# Interface mutations in a minibinder against a DUF4376 domain-containing protein

Target, a DUF4376 domain-containing protein: MLINICYHPITFAVQGWSTTPFGENNVEIEVSEDHEILRDPFQYKYIDGQLMLDAEFALNRAKKLKDRELNEACQQAILDGFDYTINGVSYHFSFDTEAQLNFQGAERVFSRNLVESIDWTVKNNSTGEYERIPITETIMDELSVIILNHKSDNVSRYRDILYKQLESATTVEEVNAIRWNSAEEPVETTETP

Starting minibinder: SKYGIDIFIYFDPEIGLIVVRIIVYKKSNPSDYNEYKYFYESPEQLDEAEQVLLDAKEEVAKQ

Co-folded model of the target and the binder:
């Protein structure tokens, strides 16, 4: 496709693109319809009739975008909840914002010895059905450790593994290859211990 | 489609912001147009503009 670019007369930094001519220092160029300049013109310079990628600028921008993606994936993995086994039955516990508040409220009620148990809605992983089960103080104490590990493991995956890979990346390709992997990924995908 | 679209993505040094400007015009009378302007502080925010551009292109294609 034909587009117009505007570039700085001293630095040659591309300052924008358009479908029709605008401003000064305008040149018409042909690019593919999926060319990255259409999404982010500011990573380019126009030198001697050619688009030149500013590799350092492009890398730093790619790192910032990837960091946001990974941070959001970490938060979503925490919010997706966790599994815990009670009396040989595997349950999935919700951990959205409301569930987190309910855990805090329950911990407070148990710490004051106000109830013997609290009924909790959980998903039975074997049947796929939601059940109401009694949560005792002993189970809540175990859940508090599981909750800490659930949050800590996800934060560690982001901070100690993926963010370090991101910091050490030297190309946009390396940055783009970093993904949030989950335990639910298909066969042949394994996390290292 | 009876409508054309012009797209402009540029840095405006007078305001210090990135401008995404979309003009939707009637092909039979280009003076009959709507203009949409969006402002961003940094290139990292331009992924948010991608959805705005897609929505504008889809709206033009429907008409």
């Amino acid at each position: 496709m034909l587009i117009n670019i505007c570039y700085h007369p001293i630095t040659f930094a591309v300052q924008g693109w358009s479908t029709t001519p605008f401003g000064e220092n305008n040149v018409e160029i042909e690019v593919s319809e999926d060319h990255e300049i259409l999404r982010d013109p500011f990573q380019y310079k126009y030198i001697d009739g050619q688009l030149m990628l500013d590799a350092e600028f492009a890398l730093n921008r790619a790192k910032k975008l990837k960091d946001r993606e990974l941070n959001e994936a970490c938060q979503q993995a925490i919010l997706d909840g966790f599994d815990y086994t009670i009396n040989g039955v595997s349950y999935h516990f919700s951990f959205d914002t409301e569930a987190q508040l309910n855990f805090q409220g329950a911990e407070r009620v148990f710490s004051r010895n106000l109830v013997e148990s609290i009924d909790w809605t959980v998903k039975n992983n074997s049947t796929g059905e939601y059940e109401r089960i009694p949560i005792t103080e002993t189970i809540m104490d175990e859940l508090s450790v599981i909750i800490l590990n659930h949050k800590s493991d996800n934060v560690s995956r982001y901070r100690d593994i993926l963010y370090k890979q991101l910091e050490s990346a030297t190309t946009v390709e390396e940055v783009n290859a970093i993904r949030w992997n989950s335990a639910e990924e298909p066969v042949e995908t394994t996390e290292t211990p | 489609s009876k409508y054309g679209i012009d797209i402009f993505i540029y840095f405006d040094p007078e305001i210090g912001l990135i401008v995404v400007r979309i003009i939707v015009y009637k092909k039979s009378n280009p003076s009959d147009y709507n203009e949409y302007k969006y402002f961003y502080e940094s290139p990292e925010q331009l992924d948010e503009a991608e959805q705005v551009l897609l929505d504008a292109k889809e709206e033009v294609a429907k008409q």

All structures and binding changes described here were predicted by computation, not observed in experiments.

## Step 1: p.Asp6Tyr, p.Glu44Phe and p.Asp47Met

For the variant with p.Asp6Tyr, p.Glu44Phe and p.Asp47Met, predicted affinity declined from that of the starting design, which remained the template for further mutation.

Binder Asp6, on the first strand, had hydrogen-bonded to target Thr19. Binder Glu44, in a loop, and Asp47, in the helix, had formed salt bridges with target Lys64 and Arg68, respectively. Uncharged replacements could not keep those bridges, but the variant had no reliably modelled pose, and no single mutation could be blamed.

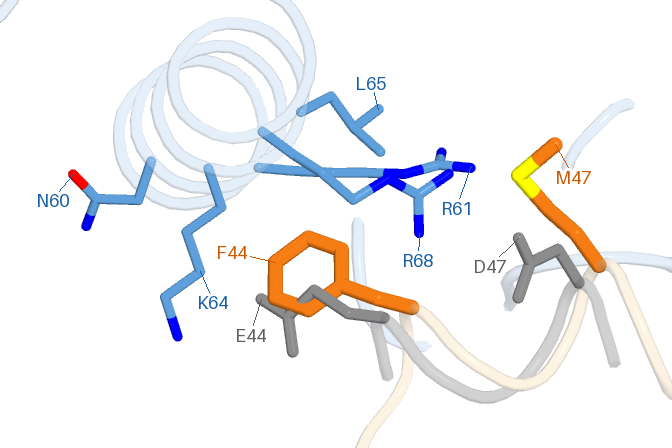
Binder p.Glu44Phe and p.Asp47Met, with old side chains in gray, new ones in orange and target residues, including Lys64, Leu65 and Arg68, in blue. The close-ups each come from a single predicted structure, whose polar contacts are dashed; the description keeps to bonds found in a majority of the models.

## Step 2: p.Ile9Leu, p.Phe11Thr and p.Ile18Phe

Together, p.Ile9Leu, p.Phe11Thr and p.Ile18Phe seemed to hurt predicted binding and were not kept.

In the template, binder Ile9 and Phe11 paired through their backbones with target strand residues Trp17 and Gln15. Binder Phe11 and Ile18, the latter on the second strand, both lay against target Phe42. Shrinking one and enlarging the other may have spoiled that hydrophobic fit, although the variant's placement was too uncertain to tell.

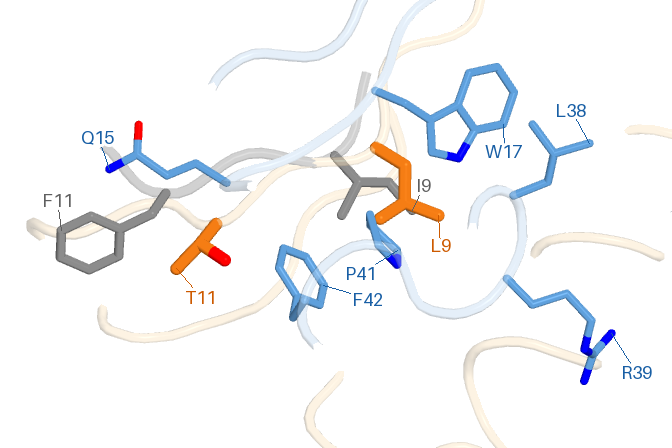
Binder p.Ile9Leu and p.Phe11Thr near target Gln15, Trp17, Pro41 and Phe42.

## Step 3: p.Asp6Asn, p.Phe8Ile and p.Ile9Met

Seemingly, computed affinity with p.Asp6Asn, p.Phe8Ile and p.Ile9Met was lower than that of the template, which stayed unchanged.

All three lay on the binder's first strand, where Asp6 had met target Thr19, Phe8 had covered target Ser18 and Phe22, and Ile9 had touched target Trp17 and Pro41. The strand lost a charge, an aromatic ring and a branched side chain at once. No dependable complex emerged to suggest which mattered.

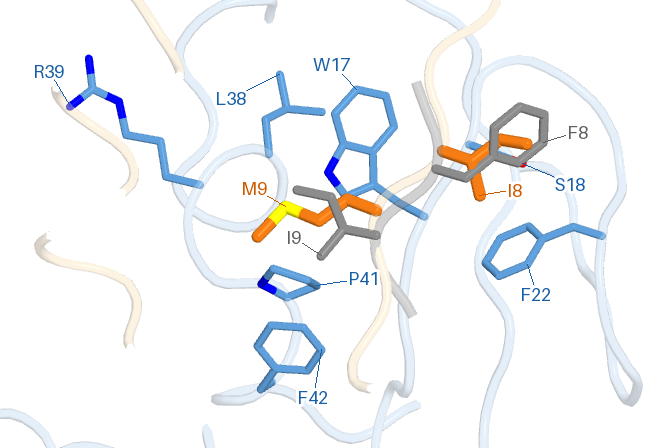
Binder p.Ile9Met and p.Phe8Ile near target Trp17, Ser18, Phe22 and Pro41.

## Step 4: p.Phe8Glu and p.Glu48Ala

The variant with p.Phe8Glu and p.Glu48Ala fell far short of the template in predicted binding and was dropped.

Binder Glu48, in the helix, had only grazed target Arg68, whereas binder Phe8 had rested on target Ser18 and Phe22. A carboxylate beside that aromatic ring could be costly to strip of water. This was only an inference, since the mutations came together and the variant could not be placed with confidence.

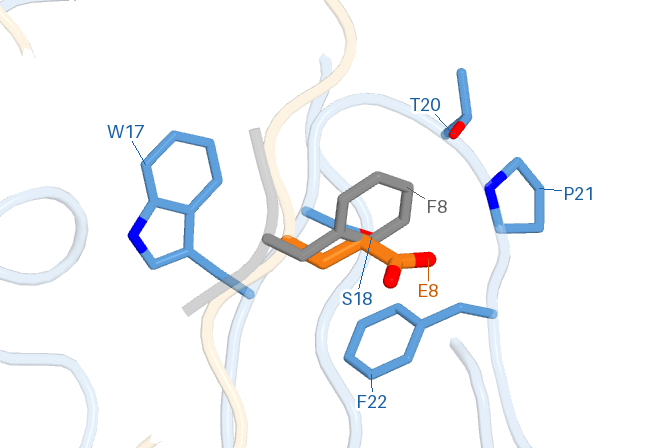
Binder p.Phe8Glu, laid onto the template's pose, near target Trp17, Ser18 and Phe22.

## Step 5: p.Ile9Leu

For the p.Ile9Leu variant, predicted affinity improved, making it the new template.

Binder Leu9 kept the backbone hydrogen bond to target Trp17 and the packing against Trp17 and Pro41, and also reached target Phe42. Leucine branches farther from the backbone than isoleucine, which may have suited this hydrophobic patch. Elsewhere, binder Leu46 and Glu50 gained contact with target Asp40 and Arg39, respectively, while binder Pro43 left target Phe42. The decline in step 2 therefore seemed to involve the accompanying mutations.

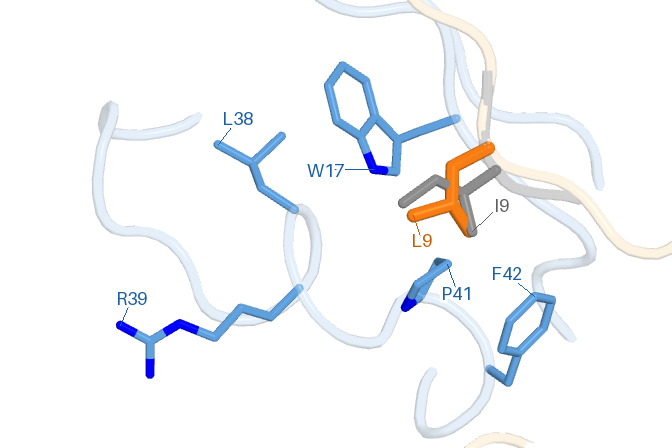
Binder p.Ile9Leu among target Trp17, Pro41 and Phe42.

## Step 6: p.Asp6Ala

On its own, p.Asp6Ala seemed to hurt predicted binding severely, so aspartate stayed.

Alanine removed the binder carboxylate that had hydrogen-bonded to Thr19 in a target loop, and no trustworthy pose remained. This single mutation showed that position 6 was sensitive, though not whether charge, hydrogen bonding or shape was responsible.

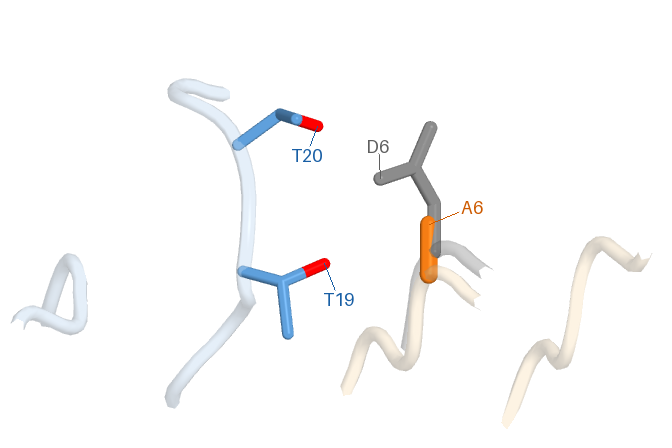
Binder p.Asp6Ala, laid onto the template's pose, beside target Thr19 and Thr20.

## Step 7: p.Ile7Asn and p.Leu9Phe

With p.Ile7Asn and p.Leu9Phe, modelled affinity appeared lower than the template's, and neither was retained.

Binder Asn7 preserved the backbone bonds to target Thr19 and still touched Trp17, while binder Phe9 met target Trp17, Pro41 and Phe42 as leucine had. The contacts thus did not explain the decline. A polar amide against tryptophan, or crowding by the larger ring, might have contributed.

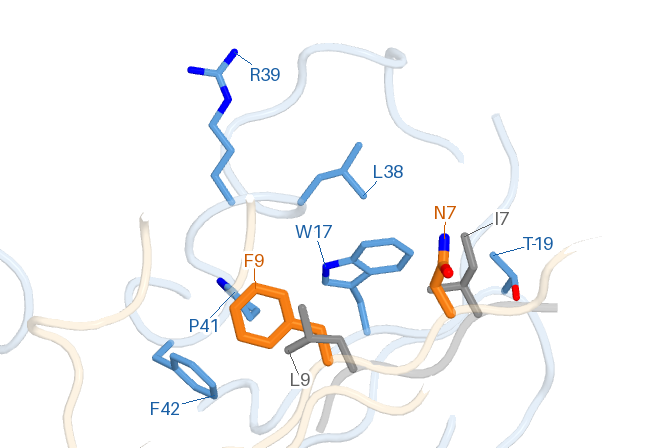
Binder p.Leu9Phe and p.Ile7Asn near target Trp17, Thr19, Pro41 and Phe42.

## Step 8: p.Phe8Ala and p.Glu50Tyr

The variant with p.Phe8Ala and p.Glu50Tyr far outperformed the template in predicted binding, and both joined Leu9 in the new template.

Binder Ala8 still touched target Ser18 but no longer reached Phe22. In the binder's helix, Tyr50 lay against target Leu38 and Arg39, where glutamate had met only Arg39. A tyrosine ring can cover both leucine and the long arginine side chain, a plausible source of the gain, though neither mutation was tested alone.

Binder Asp6 also gained contact with target Thr20, binder Arg21 hydrogen-bonded to target Ser18, and binder Leu53 reached target Trp17. Binder Leu9 lost target Phe42, so that contact seemed dispensable.

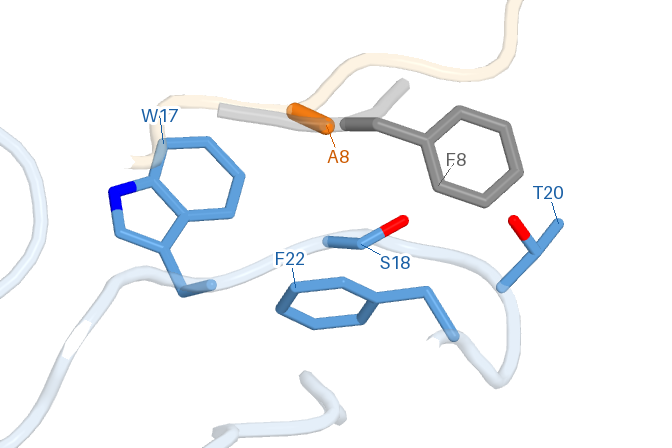
Binder p.Phe8Ala near target Trp17, Ser18, Thr20 and Phe22.

## Step 9: p.Asp6Ser, p.Leu46His and p.Leu53Tyr

For the variant with p.Asp6Ser, p.Leu46His and p.Leu53Tyr, predicted affinity declined sharply, and the template stood.

Binder Ser6 hydrogen-bonded to target Thr20 instead of Thr19. In the helix, binder His46 kept target Asp40, bonded to the Arg39 backbone and touched Arg61, but gave up leucine's contact with Phe42. Binder Tyr53 stayed on target Trp17. Target Ser18 exchanged its bond with binder Arg21 for one with the Ile7 backbone, and binder Leu9 regained target Phe42. Losing the aspartate or the hydrophobic Leu46 may have outweighed the new contacts.

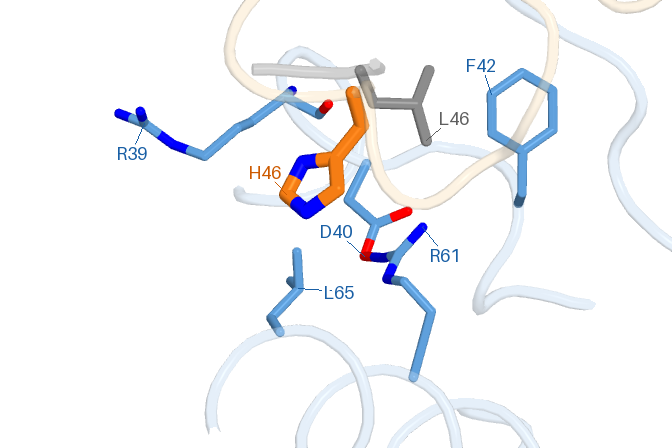
Binder p.Leu46His among target Arg39, Asp40, Phe42 and Arg61.

## Step 10: p.Leu9Met, p.Glu44Gln and p.Asp47Ser

In combination, p.Leu9Met, p.Glu44Gln and p.Asp47Ser seemed not to matter for predicted binding and were not adopted.

Binder Met9 reproduced leucine's contacts with target Trp17 and Pro41. Binder Gln44 traded the salt bridge to target Lys64 for contact with Leu65 and a hydrogen bond to Arg68, perhaps an even exchange. Binder Asp47 by then only brushed target Arg39, so little was probably lost when serine found no lasting partner.

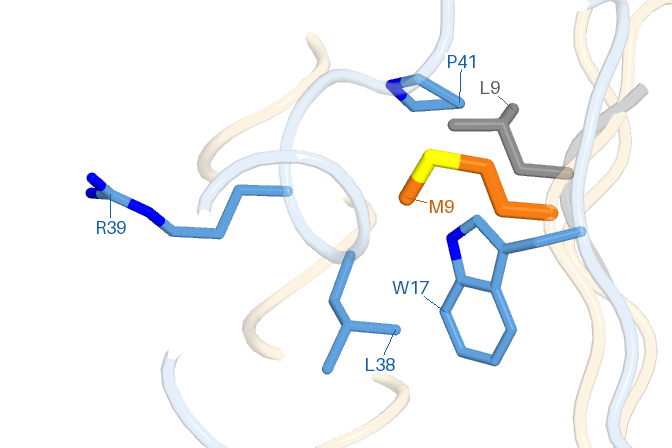
Binder p.Leu9Met near target Trp17, Leu38, Arg39 and Pro41.

## Step 11: p.Ile7Thr

Seemingly, the p.Ile7Thr variant's computed affinity was about the same as that of the template, which kept isoleucine.

Binder Thr7 maintained both the backbone bonds to target Thr19 and the contact with target Trp17. Threonine shares isoleucine's strand-favoring beta branch, so shape may have counted for more than hydrophobicity here.

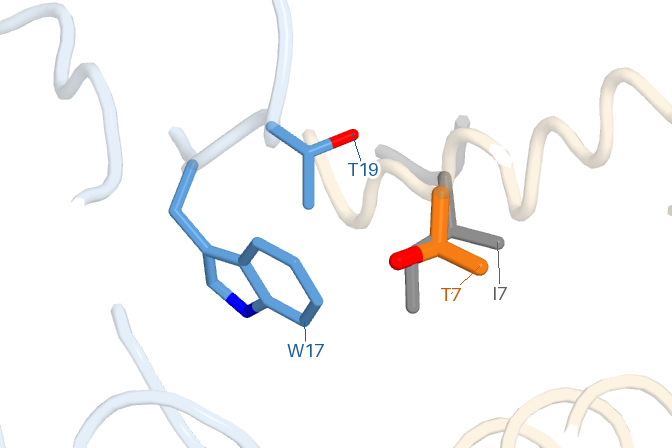
Binder p.Ile7Thr beside target Trp17 and Thr19.

## Step 12: p.Leu46Glu and p.Asp47Tyr

The variant with p.Leu46Glu and p.Asp47Tyr underperformed the template in modelled binding and was set aside.

Binder Glu46 still touched target Asp40 and Phe42 and added a salt bridge to Arg61, but it brought its negative charge close to that of Asp40. Binder Tyr47 settled against target Arg39, which aspartate had scarcely reached. Repulsion, or the cost of burying a polar group, may have outweighed these additions.

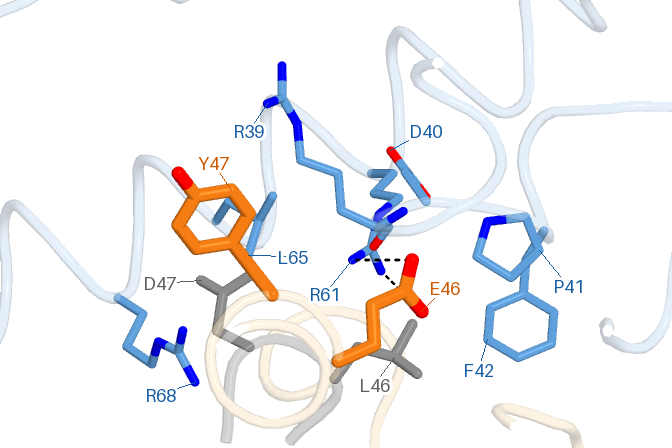
Binder p.Leu46Glu and p.Asp47Tyr near target Arg39, Asp40, Phe42 and Arg61.

## Step 13: p.Ile7Val, p.Leu9Ile and p.Pro43Phe

For the variant with p.Ile7Val, p.Leu9Ile and p.Pro43Phe, predicted affinity declined, leaving the template in place.

Binder Val7 kept its predecessor's contacts and added a backbone bond to target Ser18. Binder Ile9 remained paired with the target Trp17 backbone but lost its packing against Trp17 and Pro41, consistent with the preference for leucine in step 5. In the binder's loop, Phe43 made no stable contact where proline had met target Arg61. Either loss could have contributed.

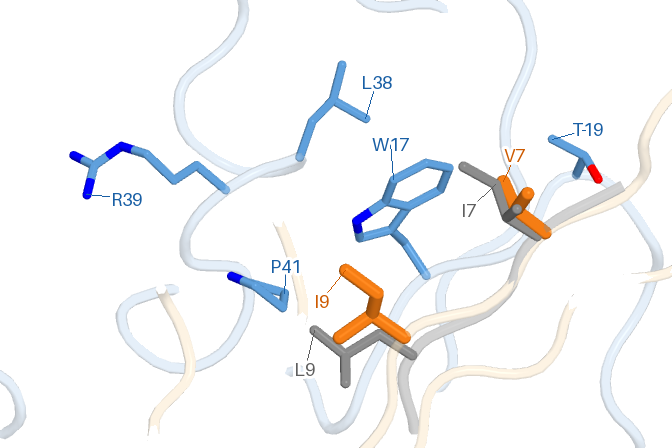
Binder p.Ile7Val and p.Leu9Ile near target Trp17, Thr19 and Pro41.

## Step 14: p.Pro43Thr, p.Glu44Asp and p.Leu53Ile

Jointly, p.Pro43Thr, p.Glu44Asp and p.Leu53Ile seemed to help predicted binding, and all three entered the template.

Binder Asp44 formed salt bridges with both Lys64 and Arg68 on a target helix, where glutamate had by then engaged only Lys64. Binder Thr43 left target Arg61 and skimmed Phe42, while binder Ile53 retained only slight contact with target Trp17. The binder's Ile7 backbone gained a bond to target Ser18, but its Asp6 and Arg21 lost theirs to target Thr19 and Ser18. Better charge pairing was a plausible explanation for the gain, though no variant isolated it.

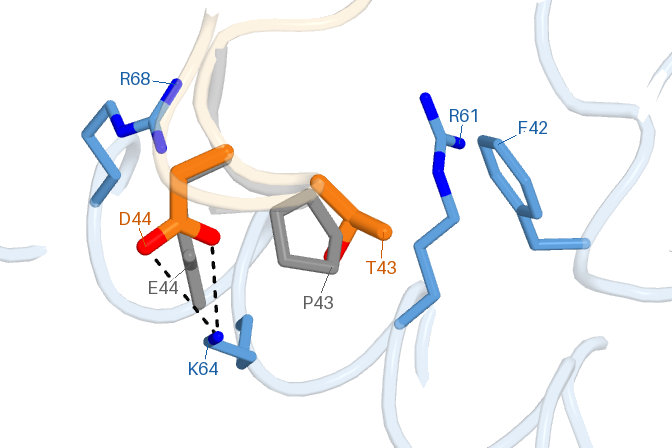
Binder p.Glu44Asp and p.Pro43Thr near target Phe42, Arg61, Lys64 and Arg68.

## Step 15: p.Leu9Met

With p.Leu9Met alone, expected affinity appeared level with the template's, and leucine was retained.

Binder Met9 made the same backbone bond to target Trp17 and lay against Trp17 and Pro41 as before. Flexible and close to leucine in size, methionine probably filled the same space, in agreement with step 10.

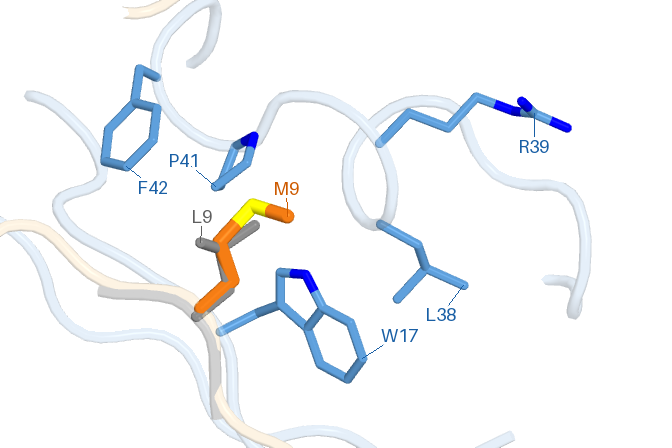
Binder p.Leu9Met among target Trp17, Pro41 and Phe42.

## Step 16: p.Tyr10Leu, p.Phe11Tyr and p.Asp44Gln

The variant with p.Tyr10Leu, p.Phe11Tyr and p.Asp44Gln paralleled the template in predicted binding and did not replace it.

On the binder's first strand, Leu10 still met target Phe22, and Tyr11 kept the backbone bond to target Gln15 and the contact with Phe42. Binder Gln44 lost both salt bridges and found no steady substitute. Either those bridges mattered less than step 14 suggested, or the strand mutations compensated.

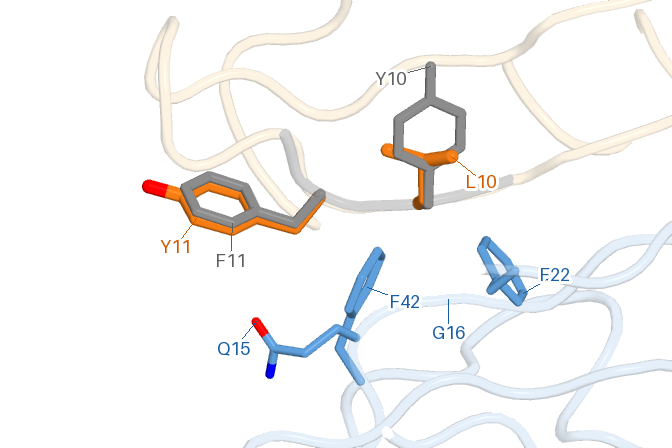
Binder p.Tyr10Leu and p.Phe11Tyr near target Gln15, Gly16, Phe22 and Phe42.

## The resulting design

The best design was the template from step 14, carrying p.Phe8Ala, p.Ile9Leu, p.Pro43Thr, p.Glu44Asp, p.Glu50Tyr and p.Leu53Ile. It was predicted to bind far better than the start, through a confidently modelled interface.

Final sequence: SKYGIDIALYFDPEIGLIVVRIIVYKKSNPSDYNEYKYFYESTDQLDEAYQVILDAKEEVAKQ

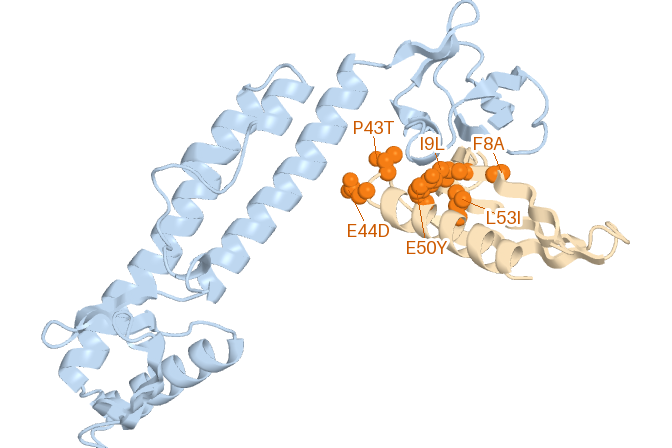
The whole final complex, with the target in pale blue, the binder in pale orange and side chains that differ from the start as orange spheres.

## What the predictions favored

The predictions favored a binder strand whose positions 7, 9 and 11 paired through the backbone with target Thr19, Trp17 and Gln15. At binder position 9, leucine or methionine suited target Trp17 and Pro41, whereas isoleucine did less well. Position 7 accepted isoleucine or threonine. Aspartate was preferred at position 6, although its hydrogen bond to target Thr19 did not persist. Alanine sufficed at position 8 alongside Tyr50, and aromatic or hydrophobic side chains at binder positions 10, 11 and 18 covered target Phe22 and Phe42.

Beyond the strands, the favored binder had leucine at 46 against target Asp40 and Phe42, and tyrosine at 50 against target Leu38 and Arg39. Aspartate at 44 complemented target Lys64 and Arg68, though glutamine was tolerated in combinations.

The clearest change to avoid was trimming binder Asp6 to alanine. Glutamate at 8, histidine or glutamate at 46, and asparagine at 7 with phenylalanine at 9 also accompanied weaker predicted binding, but only in variants with several mutations, so those warnings were less certain.